The target is Vng0743h, from an unclassified Halorubrum.

Target sequence: MEDAFVAIDDPDHSSDLLREAAAYAVGADAELVLYFPLTPEEFEESQESLDKIGRVEHKDYADEDAQTVAKQFVDDIAREPLADFDVEYSVVTDVTEEIDAGRIIELAEERGCDHVYTTGRRRSPTGKAMFGDTTQQLILNFSGFVTVRTN

Starting minibinder sequence: SEEKEKAIKIILEYVKEKEREKAEKLLKEFSTEALKYLVEKAKKFGGKYSFLLRMITRYIIMWRRQNQ

All structures and changes in binding described here are predicted by a computational model, not measured.

What happens when the starting binder takes Phe51Lys + Met55Phe + Tyr59Gln?

Result: Predicted binding is far weaker, and the model cannot place the candidate reliably. All three positions lie on binder helix 4. Originally, Phe51 rests against target Pro11, Phe36 and Leu38, Met55 against target Val69, Ala70 and Phe73, and Tyr59 against target Leu50 and Tyr61. Disturbing so much nonpolar packing at once probably unseats the helix.

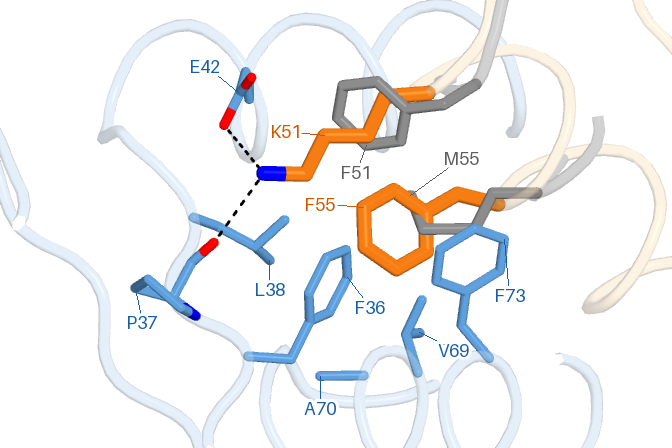
Phe51Lys and Met55Phe near target Phe36, Leu38, Val69 and Phe73, with old side chains gray, new ones orange and target residues blue. Only one of the repeated predictions is pictured each time, with dashes for its possible hydrogen bonds; the text goes by what most predictions agree on, which may be fewer bonds.

How does Phe51Glu + Leu52Asn + Trp63His fare?

Result: This candidate ranks far worse than the start, with no dependable bound structure. Binder Phe51 and Leu52 both lay against target Glu42, which a new glutamate might repel. At the other end of helix 4, histidine offers less surface than Trp63 did to the target loop of Lys59, Asp60 and Tyr61.

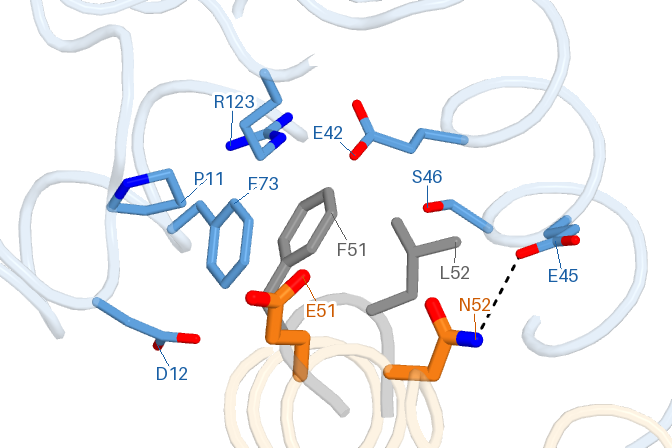
Phe51Glu and Leu52Asn beside target Pro11, Glu42 and Phe73.

What does Glu29Tyr + Leu52Arg do?

Result: Predicted binding is weaker. Binder Arg52 forms salt bridges to target Glu42 and Glu45, while position 29, marginal before, makes no lasting contact. However, binder Phe51 loses target Leu38, and binder Ile60 loses target Leu50. The new charge pairs apparently do not repay the lost packing.

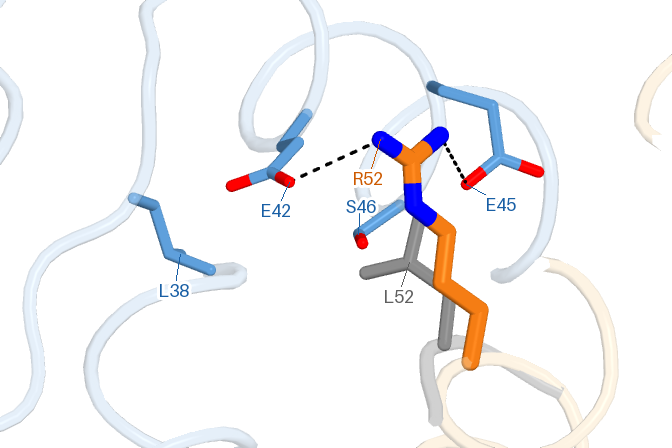
Leu52Arg among target Leu38, Glu42, Glu45 and Ser46.

Where does Glu19Lys + Trp63Tyr + Arg64Val rank?

Result: It ranks far worse than the start. Binder Lys19 removes a negative charge near target Asp76 but finds no partner. Binder Tyr63 and Val64 touch only target Tyr61, giving up tryptophan's broad cover of the loop and arginine's salt bridge to target Glu57. The smaller side chains probably hold this end of the helix less well.

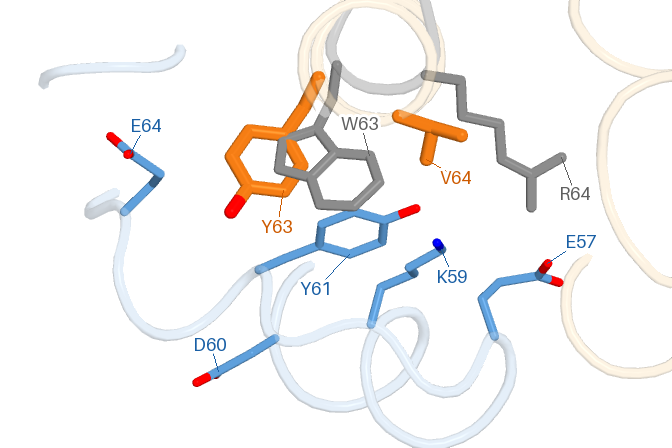
Trp63Tyr and Arg64Val near target Glu57, Lys59, Asp60 and Tyr61.

What follows from Glu19Tyr + Arg64Glu?

Result: Predicted binding is stronger, and this candidate becomes the current lead. On binder helix 2, Tyr19 replaces a likely repulsion from target Asp76 with packing and a hydrogen bond. Binder Glu64 pairs with target Lys59 instead of Glu57 and keeps the hydrogen bond to target Tyr61. Reversing a charge can work where both kinds of partner are within reach, though either edit could explain the gain.

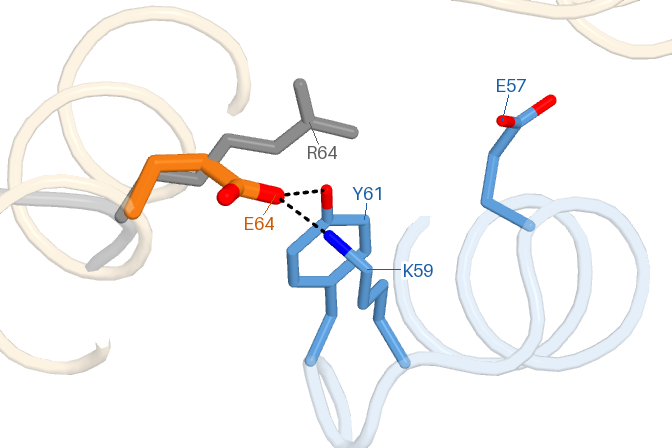
Arg64Glu beside target Glu57, Lys59 and Tyr61.

How does the current lead respond to Glu29Leu + Ser31Gly + Met55Gln?

Result: The candidate ranks far worse, and its placement is uncertain. Binder Glu29 had little contact to lose, but Ser31, in a loop, hydrogen-bonded to target Glu57 through a hydroxyl that glycine lacks. Glutamine at binder position 55 brings a polar amide to the nonpolar patch of target Val69, Ala70 and Phe73, a plausible further cost.

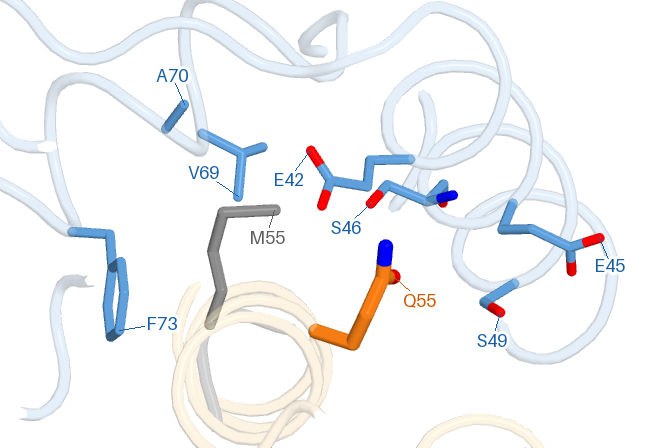
Met55Gln, laid onto the earlier design's pose, near target Val69, Ala70 and Phe73.

What about Met55Arg + Met62Ser?

Result: Predicted binding is much weaker than for the current lead, and no trustworthy complex emerges. Binder Met62 has no persistent target contact in the lead, so suspicion falls mainly on position 55. Burying arginine's charge against that nonpolar patch would be costly.

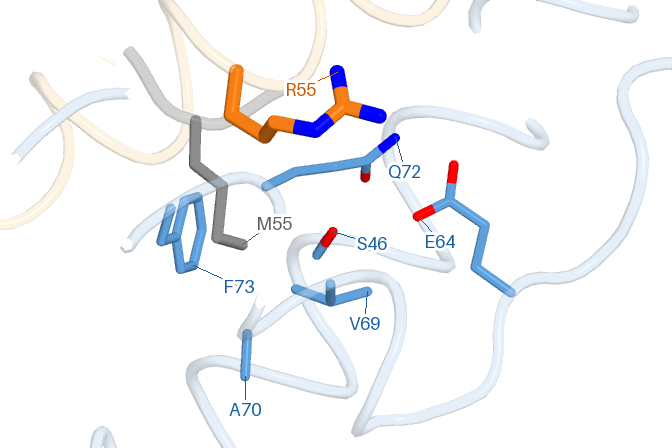
Met55Arg facing target Val69, Ala70 and Phe73.

What is the effect of Phe51Arg + Arg58Leu?

Result: The candidate ranks better and takes over as the current lead. Binder Arg51 gives up target Leu38 and Phe73 but still lies against Pro11 and Phe36. It adds a salt bridge to target Glu42 and hydrogen bonds to the backbone of target Asp9 and Pro37. Arginine seems to suit this site because its stem can pack while its tip reaches several oxygens.

Binder Leu58 packs against target Phe73 and Asp76, and the old positive charge near target Arg79 is gone. Binder Lys16 now supplies the salt bridge to Asp76. The two edits' contributions cannot be separated.

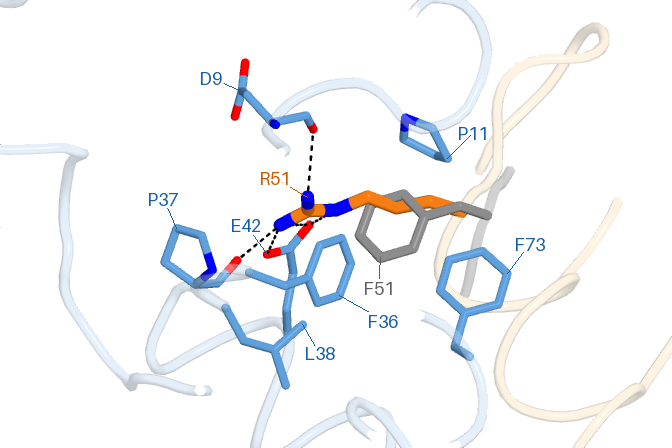
Phe51Arg among target Asp9, Pro11, Phe36, Pro37 and Glu42.

How does Lys25Glu + Ala34Ser + Tyr59His compare?

Result: Predicted binding is stronger, so all three edits carry forward into the current lead. Binder position 25 stays clear of the target. On binder helix 3, Ser34 adds a hydrogen bond to target Glu57 and touches target Ile53. Binder His59 packs less widely than tyrosine, but retains target Leu50, Val69 and the hydrogen bond to the Tyr61 backbone. It also hydrogen-bonds to target Asp63 and Gln72. These added polar contacts may together explain the improvement.

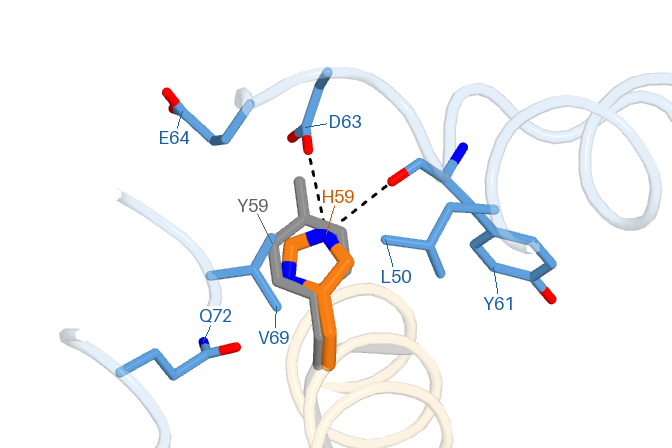
Tyr59His amid target Leu50, Tyr61, Asp63, Val69 and Gln72.

What comes of Lys16Gln + His59Phe?

Result: This pair ranks far worse than the current lead. Binder Gln16 keeps a hydrogen bond to target Asp76 but cannot form lysine's salt bridge. Binder Phe59 packs more widely, adding target Tyr61 and Glu64, yet loses all of histidine's hydrogen bonds. This site appears to need a ring with polar atoms.

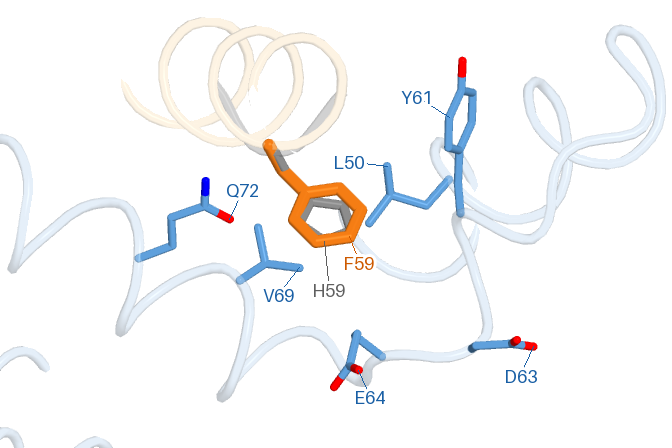
His59Phe near target Leu50, Tyr61, Asp63 and Gln72.

What happens with Arg51Gln + Leu52Ala?

Result: Predicted binding is far weaker. Shorter and uncharged, binder Gln51 touches only target Pro11, without arginine's salt bridge or backbone hydrogen bonds. Binder Ala52 merely grazes target Glu42 and Ser46, where leucine sat snugly. Both edits probably loosen this end of helix 4.

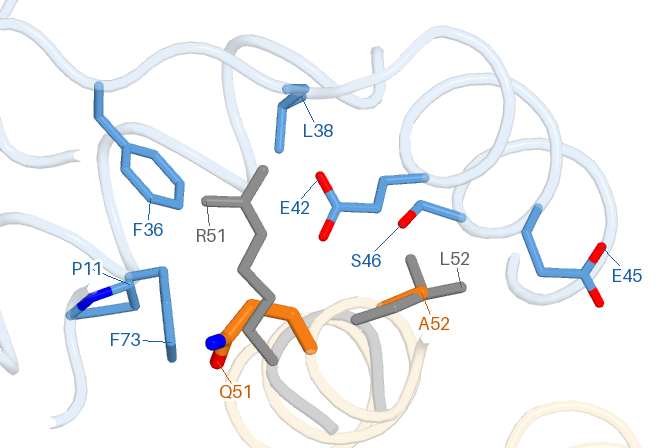
Arg51Gln and Leu52Ala beside target Pro11, Phe36, Glu42 and Ser46.

Where does Phe30Leu + Met55Ile leave the binder?

Result: It ranks much worse, although both edits preserve nonpolar character. Binder Leu30 keeps target Glu57 but loses Ile53 and Tyr61. Binder Ile55 reaches only target Phe73, whereas methionine also met Leu38, Val69 and Ala70. Shape seems to matter here, since a short, branched side chain cannot follow methionine's long, flexible path.

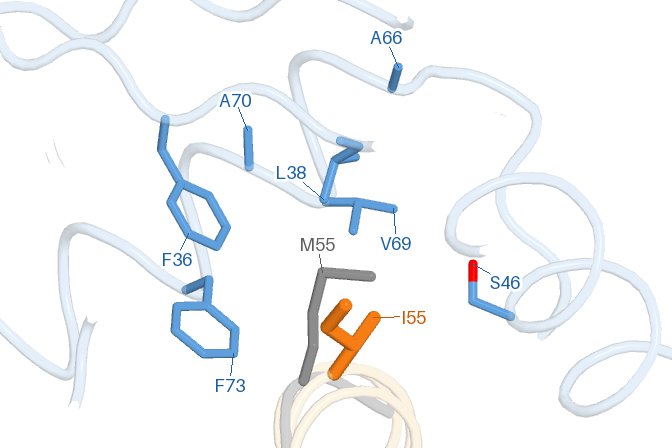
Met55Ile near target Leu38, Val69, Ala70 and Phe73.

How does Glu33Pro + Leu58Ile perform?

Result: Predicted binding is far weaker than for the current lead. Binder Pro33 still touches target Val56 but loses the salt bridge to target Lys52. Binder Ile58 keeps leucine's partners and adds target Gln72, while binder Lys16 loses its salt bridge and backbone hydrogen bond to target Asp76. The missing charge pairs may outweigh the added packing.

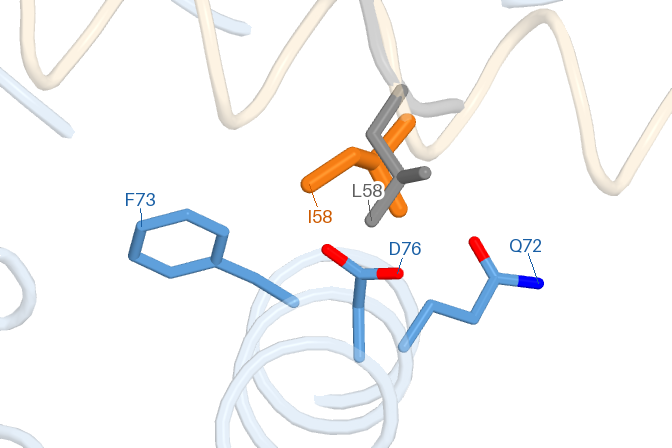
Leu58Ile beside target Gln72, Phe73 and Asp76.

What does the model make of Lys41Val + Arg51Ser + Ile60Thr?

Result: The candidate ranks far worse and sits differently on the target. Binder Val41 cannot replace lysine's salt bridge to target Glu45. Binder Ser51 retains none of arginine's contacts, and Thr60 loses isoleucine's hold on target Leu50 and Tyr61. Weakening three separate anchors plausibly lets the binder slide.

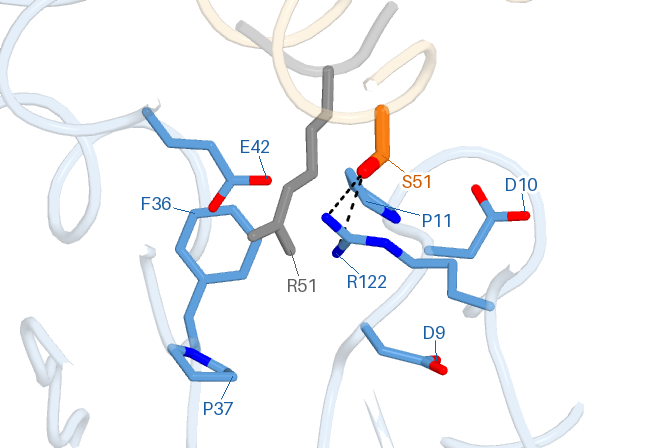
Arg51Ser near target Asp9, Pro11, Phe36, Pro37 and Glu42.

What is the outcome of Ser34Trp + Arg51Val?

Result: Predicted binding is much weaker, with no credible binding arrangement. Binder Ser34 fitted closely against target Ile53 and Glu57, where tryptophan may be too bulky. Valine at binder position 51 has neither the charge nor the hydrogen-bond donors that arginine offered target Glu42 and the nearby backbone.

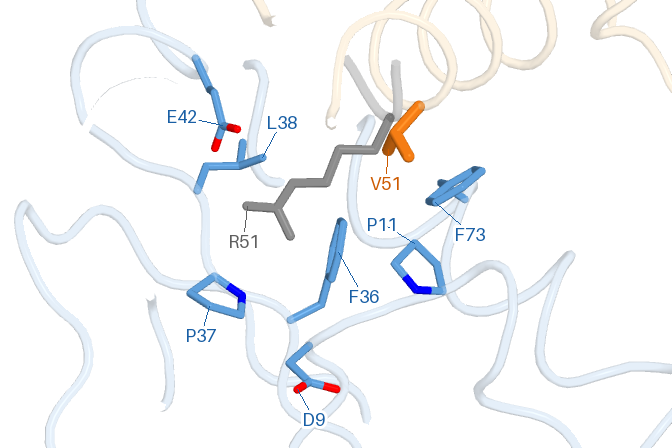
Arg51Val beside target Asp9, Phe36, Pro37 and Glu42.

What if the binder takes Ile56Leu + Leu58Ile?

Result: It ranks far worse than the current lead. Binder Leu56 keeps target Ser46 and Leu50 and adds Ser49, while Ile58 keeps target Phe73 and Asp76. Binder Lys16 loses its hydrogen bond to the Asp76 backbone, as in the earlier Ile58 candidate. These small contact changes do not explain so large a drop.

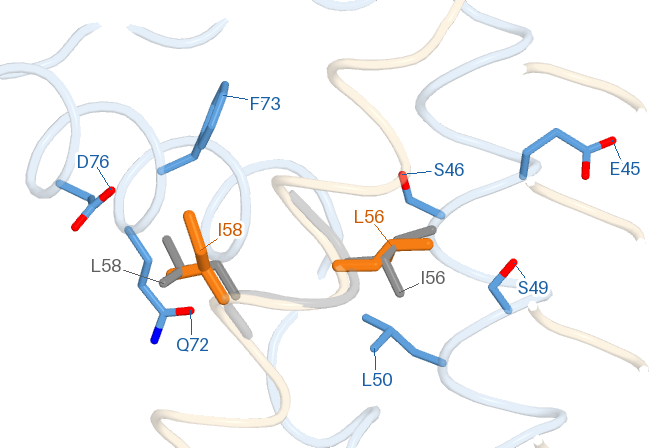
Ile56Leu and Leu58Ile near target Ser46, Ser49, Leu50, Phe73 and Asp76.

How does Arg54Gln + His59Phe turn out?

Result: Predicted binding is far weaker. Binder Gln54 stays against target Phe73 but loses the salt bridge to target Asp12, and Phe59 again trades hydrogen bonds for packing. Binder Ile56 also comes away from target Ser46 and Leu50. Both Phe59 candidates remove a salt bridge too, so the ring's own cost remains uncertain.

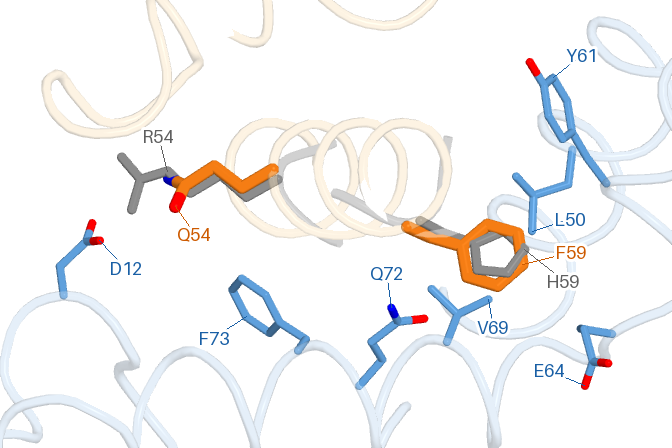
His59Phe and Arg54Gln with target Asp12, Tyr61, Gln72 and Phe73.

What does Trp63Asp + Glu64Tyr bring?

Result: The candidate ranks far worse. The binder's new Asp63 touches only target Tyr61, losing tryptophan's wider packing and its hydrogen bonds to target Asp60 and Asp63. Its charge probably suits that acidic loop poorly. Binder Tyr64 finds no stable contact, so the links to target Lys59 and Tyr61 disappear.

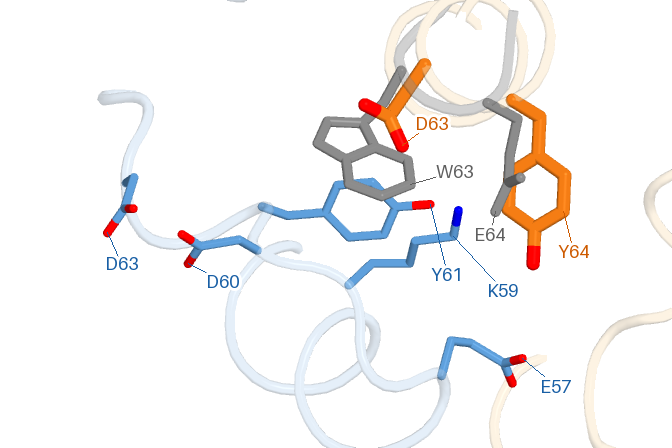
Trp63Asp and Glu64Tyr beside target Lys59, Asp60, Tyr61 and Asp63.

The best design overall carries Glu19Tyr + Lys25Glu + Ala34Ser + Phe51Arg + Arg58Leu + Tyr59His + Arg64Glu. It ranks far better than the start, and its interface is confidently predicted.

Final sequence: SEEKEKAIKIILEYVKEKYREKAEELLKEFSTESLKYLVEKAKKFGGKYSRLLRMITLHIIMWERQNQ

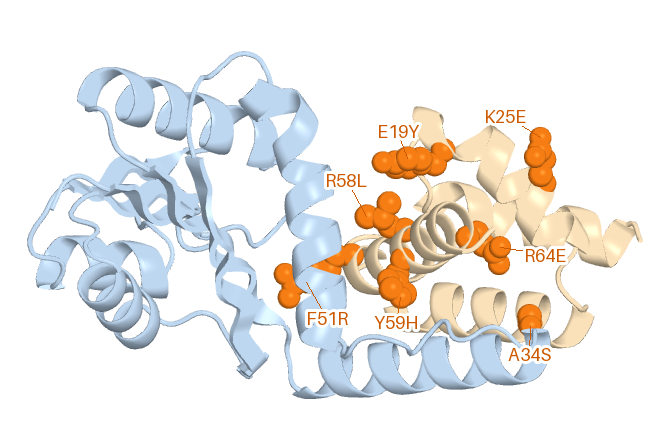
The whole final complex, with the target pale blue, the binder pale orange and side chains that differ from the start as orange spheres.

What does this target want from a binder? The predictions favor a helix 4 with a closely fitted nonpolar middle and polar anchors around it, though every edit was judged in combination. In the middle, they favor binder Met55 against target Leu38, Val69, Ala70 and Phe73, supported by Leu52, Ile56, Leu58 and Ile60. At one end, they favor binder Arg51 and Arg54 facing target Glu42 and Asp12. Toward the other, they favor a hydrogen-bonding ring at binder position 59, a broad tryptophan at 63 and a glutamate at 64, all meeting the target loop around Tyr61.

Outside that helix, the preferred design places binder Lys16 and Tyr19 at target Asp76, and binder Phe30, Ser31 and a small, polar Ser34 around target Glu57. Binder Glu33 and Lys41 pair with target Lys52 and Glu45.

The predictions argue against replacing binder Met55, putting short side chains at 51, shrinking Trp63, or removing salt bridges without a substitute. They also give reason to distrust swaps between leucine and isoleucine in helix 4, and new charge pairs that come at the expense of nearby packing.